The target was the ubiquinone biosynthesis protein COQ4 from Bacteroidota, possibly one domain of it: MTSISIYQRESTQALNFREKIVEGLKVWMVIKPLQFLFRRSMENHTIELQNSQKGTVGYDIYQLLKKHDLKVIPKFENHDLKHLILGYGMSSIDEIRMQMYLLGNGNYSIFCLLFAASGILFPKAWSSFYQDYRKGKSAPSILDLSIHDCKVKKTKELKNTYNKVYLK

The starting binder was an antibody Fv, with VH and VL each numbered sequentially from its own first residue: VH: EVQLQQSGAELVRPGALVKLSCKASGFTDTDYDIHWVKQRPEQGLEWIGWIDLEDGETIYDPRFRGKASITADTSSNTAYLQLSSLTSEDAAVYYCATFRFAPGSYNDYWGQGTTLTVSA VL: DIQMTQSPSSLFASLGGKVTITCKASQDIGFRLAWFQHKPGKGPRLLIHYAWDKNPGIPSRFSGSGSGRDYSFSISNLEPEDIATYYCLQYYRVPTFGGGTKLEIK

Structure prediction before any mutation:
């Protein structure tokens, strides 16, 4: 069973129940079906990224996945690419924050809308979710970004293209 | 956790050259930039330049070209600020810093500052 | 180069009051503006980025706003710990600081 990164620092219960629901749905409705369908190719994709040159998107994606004890999931890797470029973490709240950014950026997919709607479960973060939406609305579209097109490119150049928050 | 440790205070003569250091620790692979900032009480903060610790690429404020030279030793995660032809105008506190302004992550880390005194 | 004009250069204010600091850029910087607090003997601290987005842990009495070339920063319910010099920084291009605003509280 793939461990998901449901983590609440300082929580006596580790994670609140609402966070567990959101992460559980993500794992069982999206990640596990993809892992099952593509289980044979997951190692090859991970090894391919492992050999990437330092400073490139491929290398940085590999480091991100390794940090969280994750493997490349075919067809889901473009989602992980957005985590890398936009700087959002992997928690339930961070995922909702990123989906709010993507919603402002023009992503009206059912997946994006469902995750954005799940944000109602986290009232202390509503202000942050609104700010993430505003950031996405003011930014160039990142929606067509693909790891296959980007993995050999320099990560900082890509961040500058889509965020305009890094120097150079 | 990211920490920036700067070298100690310097007392130098006019016309001399000094090299200040900033050692970074606790970096992940996404934390490779060091900025240098000059602080004088009456003139405030001035951005000098930055360096990419991975490839050594630098950018300078035009006012500091010819005065400042920024280098790095990637094996030790240390950035250096070299100031040449020192005058009383160079006496200041110098900070190194790293910034994160990505939409999902915004943090700043600063060194403790290095006081440079230029005695006539 | 983008020039940042920050005003006023100094302020005196009463505890519990409100102050507003402005920064004007020489060109449109698209919300790429940060506000820093600098206290004597300490390094600067980022308060706000993207003109209006507060860092985690920054009190609600701090706020930022603006667009295009014109940006403002406000502190309400002033506390003694707010005595500091405040700086804007644009990061749309090669970064430049505003001239700073020294806040004194009576």
């Amino acid at each position: 069973m793939t461990s998901i990164s449901i983590y609440q620092r300082e929580s006596t219960q580790a994670l609140n129940f609402r966070e567990k629901i959101v992460e559980g749905l993500k794992v069982w409705m999206v990640i596990k079906p993809l892992q099952f369908l593509f289980r044979r190719s997951m190692e090859n994709h991970t090894i391919e990224l492992q050999n990437s040159q330092k400073g490139t998107v491929g290398y940085d994606i590999y480091q991100l996945l390794k940090k969280h004890d994750l493997k490349v999931i075919p067809k889901f890797e473009n989602h992980d690419l957005k985590h890398l470029i936009l700087g959002y973490g992997m928690s339930s709240i961070d995922e909702i924050r990123m989906q709010m950014y993507l919603l402002g950026n023009g992503n009206y997919s059912i997946f994006c809308l469902l995750f954005a709607a799940s944000g109602i479960l986290f009232p202390k973060a509503w202000s942050s979710f609104y700010q993430d939406y505003r950031k996405g609305k003011s930014a160039p579209s990142i929606l067509d970004l693909s790891i296959h097109d980007c993995k050999v490119k320099k990560t900082k150049e890509l961040k500058n293209t889509y965020n305009k928050v890094y120097l150079k | 956790e990211v920490q920036l440790q700067q070298s100690g205070a310097e007392l130098v003569r006019p016309g001399a050259l000094v090299k200040l250091s900033c050692k970074a620790s606790g970096f992940t692979d996404t934390d490779y930039d060091i900025h240098w900032v000059k602080q004088r009480p009456e003139q405030g903060l001035e951005w000098i330049g930055w360096i990419d610790l991975e490839d050594g690429e630098t950018i300078y404020d035009p006012r500091f070209r010819g005065k400042a030279s920024i280098t790095a030793d990637t094996s030790s995660n240390t950035a250096y600020l070299q100031l040449s032809s020192l005058t009383s105008e160079d006496a200041a506190v110098y900070y190194c810093a790293t910034f994160r302004f990505a939409p999902g992550s915004y943090n700043d880390y600063w060194g403790q500052g290095t006081t440079l005194t230029v005695s006539a | 180069d983008i020039q940042m004009t920050q005003s006023p250069s100094s302020l005196f204010a009463s505890l519990g009051g409100k102050v507003t600091i402005t920064c004007k850029a020489s060109q449109d910087i698209g919300f790429r503006l940060a506000w820093f607090q600098h206290k004597p003997g300490k390094g600067p601290r980022l308060l706000i980025h993207y003109a209006w987005d507060k860092n985690p842990g920054i009190p609600s009495r701090f706020s930022g706003s603006g667009s295009g070339r014109d940006y403002s920063f406000s502190i309400s319910n002033l506390e003694p710990e707010d005595i500091a010099t405040y700086y804007c920084l644009q990061y749309y291009r090669v970064p430049t600081f505003g001239g700073g605003t020294k806040l004194e509280i009576k």

Everything below is computed: each structure is a model, and each verdict comes from a structure prediction model's score for the interface, not from a laboratory assay.

## VH Gly104→Asp with VL Tyr50→Val

Gly104, in CDR-H3, shared a backbone-to-backbone hydrogen bond with target Leu86. Tyr50, in CDR-L2, packed against target Lys135. In simulations of the complex with the target, the variant carrying both substitutions was predicted to bind less favorably than the baseline, so the starting design stayed in place.

The whole pose shifted. Asp104 lay close to target Asp94, and Val50 packed on target Val165 instead of Lys135. The salt bridge from VH Glu57 to target Lys168 was lost. Repulsion between the two aspartates may have contributed, though the second substitution clouds the picture.

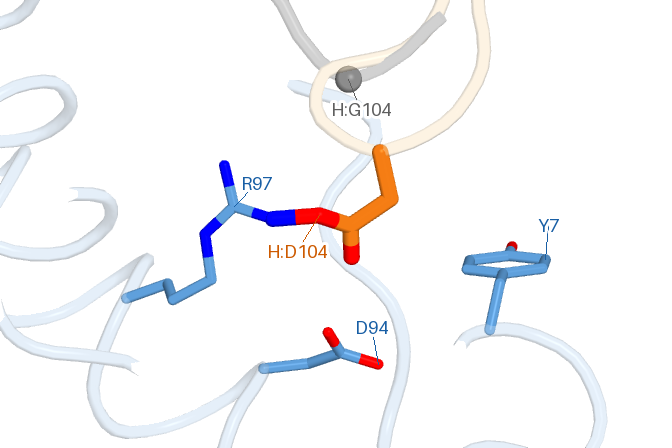
Close-up of VH Gly104→Asp, with the old binder laid onto the new pose: old side chain gray, new one orange, and target residues Tyr7, Asp94 and Arg97 blue. The close-ups each come from a single predicted structure, whose polar contacts are dashed; the text goes by what most predictions agree on, which may be fewer bonds.

## VH His35→Lys with VH Gly104→Pro

His35, in CDR-H1, had no steady contact with the target. Gly104 again brought its backbone hydrogen bond to target Leu86. Note on this pair: predicted binding went down by a wide margin, and the baseline did not change.

The model gave no trustworthy placement for the variant, so no new contacts can be read from it. Proline is bulkier than glycine, which may have been unwelcome at 104, but Lys35 could equally have done the damage.

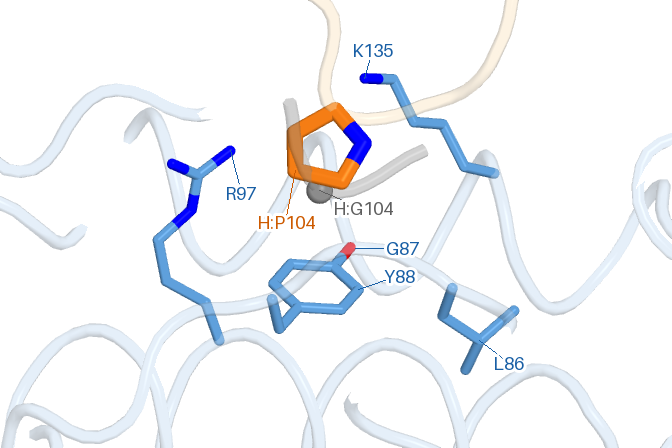
Close-up of VH Gly104→Pro with target residues Leu86, Gly87, Tyr88, Arg97 and Lys135.

## VH Thr30→Gln with VH Glu57→Trp

Thr30, in CDR-H1, made no steady contact. Glu57, in CDR-H2, packed on target Lys168 and formed a salt bridge with it. When introduced into this binder, the two substitutions had about no effect on predicted binding to the target, and the baseline was kept.

Gln30 also found no steady partner. Trp57 still packed on Lys168 but could not form a salt bridge. VH Asp52 and Asp55 now formed salt bridges with that lysine, which may have made up for the missing charge.

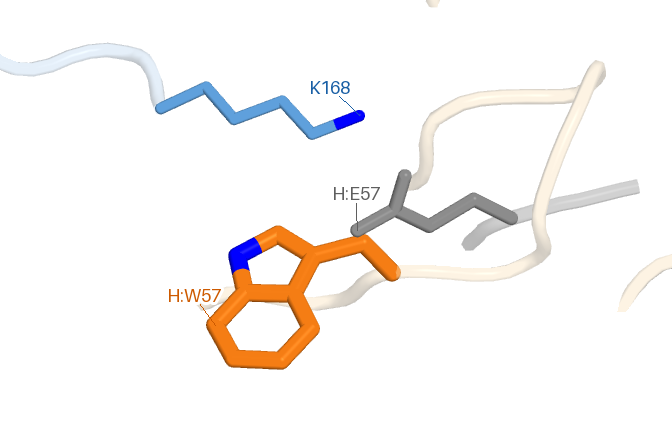
Close-up of VH Glu57→Trp with target residue Lys168.

## VH Tyr32→Pro with VL Tyr50→Leu

Tyr32, in CDR-H1, only grazed target Lys156, while VL Tyr50 packed on target Lys135. Benchmarked against the baseline, this variant ranked much lower for predicted binding and was not carried forward.

The model could not settle on a reliable pose. Both substitutions removed an aromatic ring and a polar hydroxyl, a plausible but unproven cause, and nothing here separates one loss from the other.

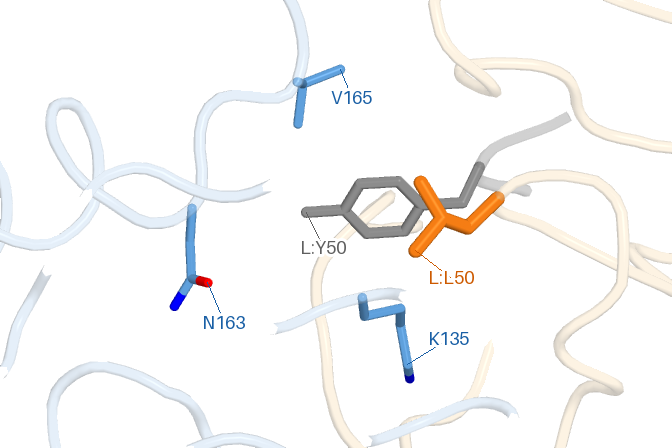
Close-up of VL Tyr50→Leu with target residues Lys135, Asn163 and Val165.

## VH Gly104→His with VL Tyr91→Gln

Gly104 held its backbone hydrogen bond to target Leu86. Tyr91, in CDR-L3, made only light contact with target Lys164 and Val165. In simulations of the complex with the target, the double variant was predicted to bind far less favorably than the baseline, which remained the starting design.

Once more the predicted pose was too uncertain to interpret. Histidine is much larger than glycine, so crowding at 104 is a reasonable suspicion, but the loss of the Tyr91 ring may also have mattered.

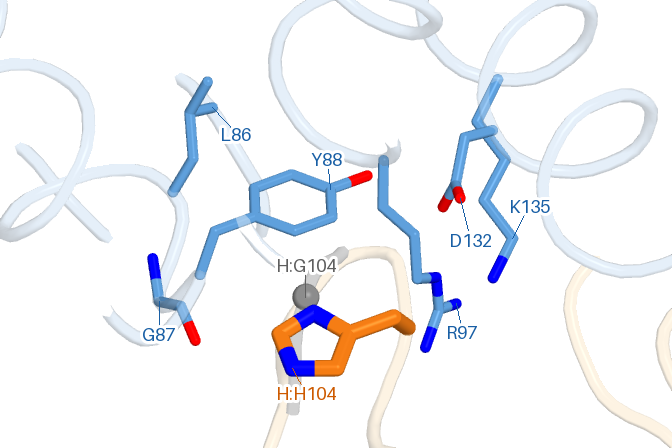
Close-up of VH Gly104→His with target residues Leu86, Gly87, Tyr88, Arg97, Asp132 and Lys135.

## VH Asp52→Tyr with VH Pro103→Leu

Asp52, in CDR-H2, packed on target Lys156 and formed a salt bridge with it. Pro103, in CDR-H3, packed against target Leu86, Tyr88, Tyr101 and Asn163, and its backbone made a hydrogen bond to target Lys135. Note on this pair: predicted binding went down sharply, leaving the baseline untouched.

No dependable pose emerged. Tyrosine cannot supply the negative charge that Asp52 offered to Lys156, which probably hurt. The share owed to Pro103→Leu is unknown.

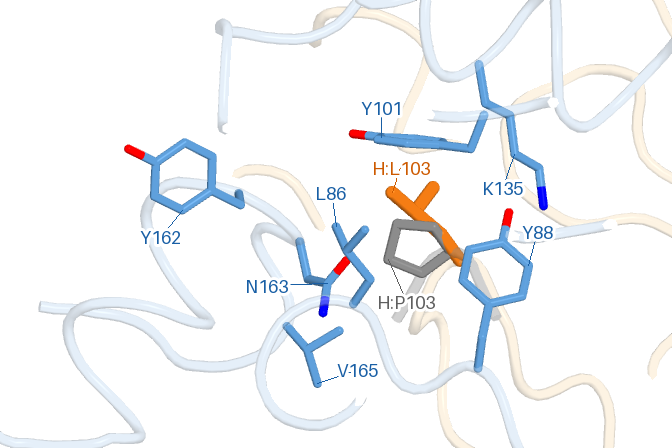
Close-up of VH Pro103→Leu with target residues Leu86, Tyr88, Tyr101, Lys135, Tyr162, Asn163 and Val165.

## VH Thr28→Trp with VH Asp31→Glu

Both positions lie in CDR-H1. Thr28 made a slight contact with target Lys67, and Asp31 had no steady contact. When introduced into this binder, the two substitutions improved predicted binding to the target, and the variant became the new baseline.

Trp28 packed on target Leu64 and Lys67. Glu31 packed on target Thr155 and Lys156, and its side chain formed a hydrogen bond to the backbone of Lys156, despite sitting near the like charge of target Asp60. Elsewhere, VH Asp52 gained a salt bridge with target Lys168, and VL Tyr50 a hydrogen bond to target Ser138. The larger side chains probably helped by reaching more of the target, but the two were never tested apart.

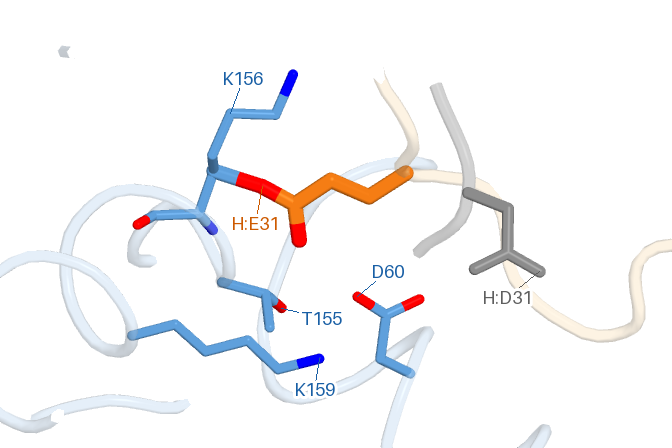
Close-up of VH Asp31→Glu, with the old binder laid onto the new pose, and target residues Asp60, Thr155, Lys156 and Lys159.

## VH Phe101→Tyr with VH Gly104→Leu

Phe101, in CDR-H3, packed on target Val165. In the new baseline, Gly104 kept its backbone-to-backbone hydrogen bond with target Leu86 and also made a backbone hydrogen bond to target Arg97. Benchmarked against that baseline, the variant ranked far lower for predicted binding and was set aside.

The predicted placement was again unreliable. Leucine's bulk at 104 may have been a problem. Tyr101 added a polar hydroxyl to a side chain that had faced a valine, so it cannot be excluded either.

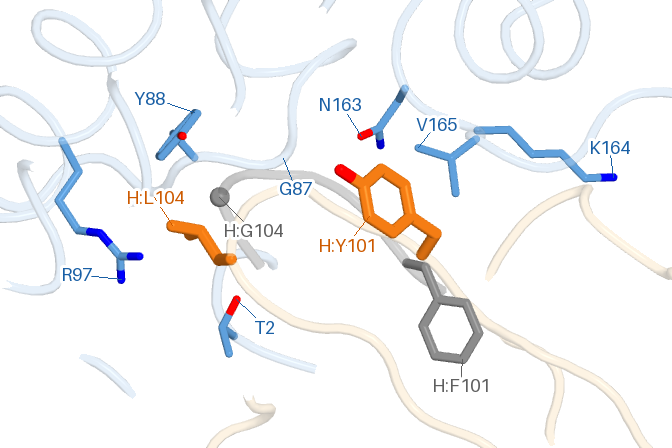
Close-up of VH Gly104→Leu and VH Phe101→Tyr with target residues Thr2, Gly87, Tyr88, Arg97, Asn163, Lys164 and Val165.

## VH Asp33→Ser with VH Gly104→Asp

Asp33, in CDR-H1, formed a salt bridge with target Lys156. Gly104 held its backbone hydrogen bonds to target Leu86 and Arg97. In simulations of the complex with the target, this variant was predicted to bind far less favorably than the baseline, which was retained.

No pose could be trusted. Serine carries no charge, so the loss of the attraction to Lys156 is a likely factor, alongside whatever Asp104 contributed.

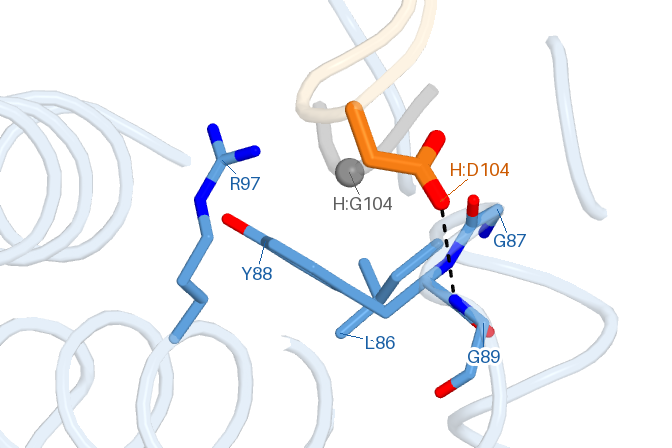
Close-up of VH Gly104→Asp with target residues Leu86, Gly87, Tyr88, Gly89 and Arg97.

## VH Gly104→Ser with VH Asn107→Lys

Gly104 had the same two backbone partners, target Leu86 and Arg97. Asn107, also in CDR-H3, had no steady contact. Note on this pair: predicted binding went down heavily, and the baseline held.

Here the new contacts could be read. Ser104 kept the backbone hydrogen bond to Arg97, packed on target Tyr88, and used its side chain to form a hydrogen bond to the backbone of target Gly87. The backbone bond with Leu86 was gone. Lys107 found no steady partner, and Trp28 lost its contacts with target Leu64 and Lys67. Serine's added size may have disturbed the fit, though these contacts do not fully explain so large a drop.

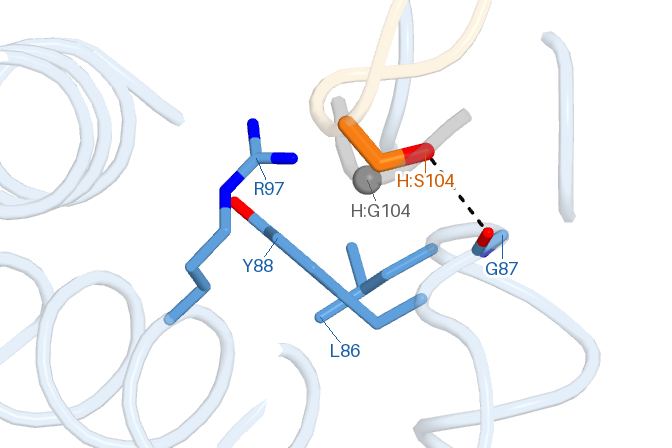
Close-up of VH Gly104→Ser with target residues Leu86, Gly87, Tyr88 and Arg97.

## VH Glu57→Tyr with VL Trp52→Gln

Glu57 packed on and formed a salt bridge with target Lys168. Trp52, in CDR-L2, packed on target Gln131 and Arg134. When introduced into this binder, the two substitutions badly impaired predicted binding to the target, and the baseline stayed as it was.

Tyr57 still packed on Lys168, without the salt bridge. Gln52 kept Gln131 but not Arg134, which VL Phe31 now contacted. Trp28 again lost its packing. An uncharged aromatic at 57 had been tolerated earlier in Glu57→Trp, so the missing charge alone is a weak explanation. The contacts leave the size of the drop unexplained.

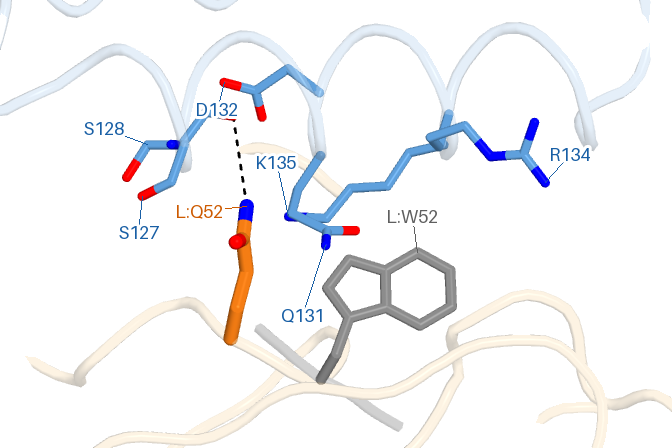
Close-up of VL Trp52→Gln with target residues Ser127, Ser128, Gln131, Asp132, Arg134 and Lys135.

## VH Trp28→Asp with VH Ala102→Val

Trp28 packed on target Leu64 and Lys67. Ala102, in CDR-H3, lightly touched target Leu86, Gly87 and Asn163. Benchmarked against the baseline, the variant ranked lower for predicted binding and was not adopted.

The pose shifted. Asp28 made no steady contact, and Val102 only brushed Gly87. VH Asp33 lost its salt bridge with target Lys156, while VH Asp55 and Glu57 gained one each with that lysine. Pro103 no longer packed on Leu86. Losing tryptophan's large aromatic surface probably counted against the variant, but Val102 changed at the same time.

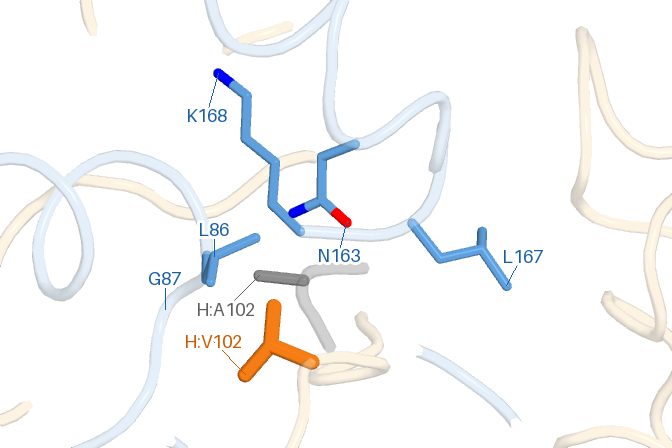
Close-up of VH Ala102→Val with target residues Leu86, Gly87, Asn163, Leu167 and Lys168.

## VH Ala102→Leu with VL Trp52→Asp

Ala102 had only light contacts with target Leu86, Gly87 and Asn163, and VL Trp52 packed on target Gln131 and Arg134. In simulations of the complex with the target, this variant was predicted to bind more favorably than the baseline, and it took over that role.

Leu102 packed on Leu86, Gly87 and target Lys159. Asp52 formed a hydrogen bond to Gln131 and a salt bridge with Arg134. Around target Lys135, VH Tyr106 gained packing and VL His49 a hydrogen bond. A larger nonpolar side chain beside Leu86 and a negative charge beside Arg134 both make chemical sense, though their shares cannot be separated.

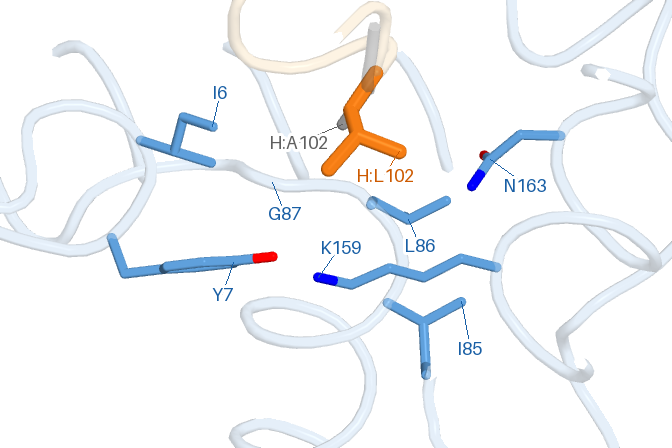
Close-up of VH Ala102→Leu with target residues Ile6, Tyr7, Ile85, Leu86, Gly87, Lys159 and Asn163.

## VL Tyr50→Leu with VL Tyr91→Ile

Tyr50 packed on target Lys135 and formed a hydrogen bond to target Ser138. Tyr91 lightly touched target Lys164, Val165 and Tyr166. Note on this pair: predicted binding went down, and the baseline was unchanged.

Leu50 had no steady contact, and Ile91 only grazed target Leu167. VL His49 lost its hydrogen bond to Lys135, while VH Tyr106 exchanged packing on that lysine for a hydrogen bond. Leucine has neither the ring nor the hydroxyl of tyrosine, which plausibly explains part of the loss.

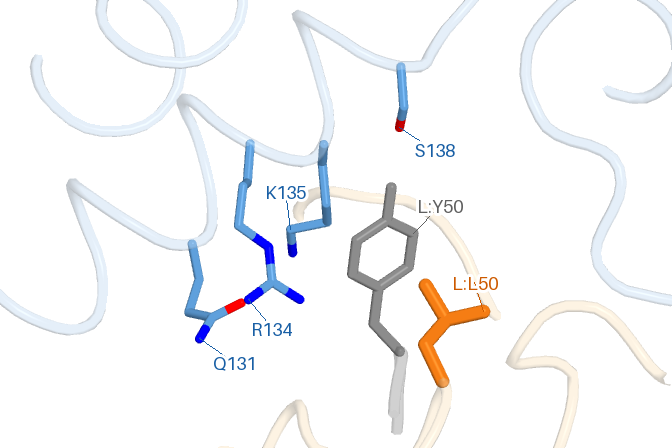
Close-up of VL Tyr50→Leu with target residues Gln131, Arg134, Lys135 and Ser138.

## VH Asp33→Ser with VH Leu102→Ile

Asp33 formed its salt bridge with target Lys156, and Leu102 packed on target Leu86, Gly87 and Lys159. When introduced into this binder, the two substitutions strongly impaired predicted binding to the target, so the baseline stood.

Ser33 barely met target Lys168. Ile102 kept Leu86 and Gly87 but lost Lys159. VH Asp55 picked up a salt bridge with Lys156, yet Glu31 stopped packing there. Removing the charge at 33 is a likely contributor, and the change at 102 may be another.

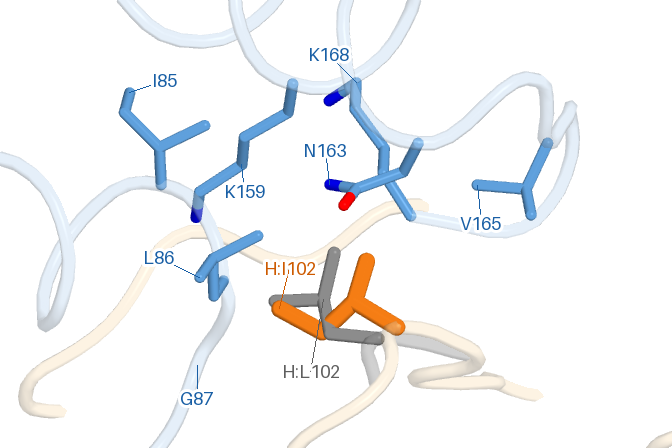
Close-up of VH Leu102→Ile with target residues Ile85, Leu86, Gly87, Lys159, Asn163, Val165 and Lys168.

## The best design and what this target wants

The best design carried VH Thr28→Trp, Asp31→Glu and Ala102→Leu, with VL Trp52→Asp. It was predicted to bind far better than the start, through an interface modelled with moderate confidence: VH: EVQLQQSGAELVRPGALVKLSCKASGFWDTEYDIHWVKQRPEQGLEWIGWIDLEDGETIYDPRFRGKASITADTSSNTAYLQLSSLTSEDAAVYYCATFRFLPGSYNDYWGQGTTLTVSA VL: DIQMTQSPSSLFASLGGKVTITCKASQDIGFRLAWFQHKPGKGPRLLIHYADDKNPGIPSRFSGSGSGRDYSFSISNLEPEDIATYYCLQYYRVPTFGGGTKLEIK

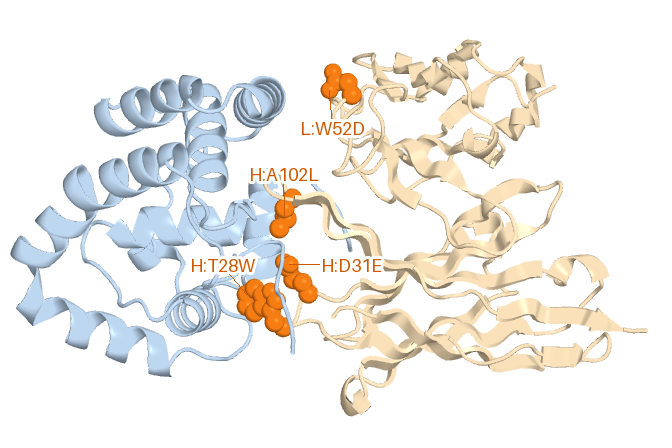
The whole final complex, with the target pale blue, the binder pale orange, and the side chains that differ from the start as orange spheres.

The predictions favor acidic side chains facing this target's many lysines and arginines. In the final model, VH Glu31, Asp33 and Asp52 engaged target Lys156, Lys159 and Lys168, while VL Asp52 and Asp53 engaged Arg134 and Lys135. Both variants without Asp33 fell far behind, though each carried a second substitution. Position 57 was more forgiving: tryptophan there, alongside Thr30→Gln, cost nothing.

CDR-H3 appears to want a compact, mostly nonpolar tip against target Leu86, Gly87 and Tyr88. Gly104 is best left alone: aspartate, proline, histidine, leucine and serine all came with losses, always beside another change. Pro103 made broad contacts, and its one replacement fared badly in company. At 102, leucine appeared in a gain, while valine and isoleucine appeared in losses.

VL Tyr50 suits Lys135 and Ser138, and variants with valine or leucine there all ranked lower. Trp28 came in with a gain, and its replacement by aspartate accompanied a loss, yet it held no steady contact in the final model, so its role remains uncertain. The predictions advise against removing acids that face lysines, adding bulk at 104, or trading Tyr50 for a plain aliphatic side chain.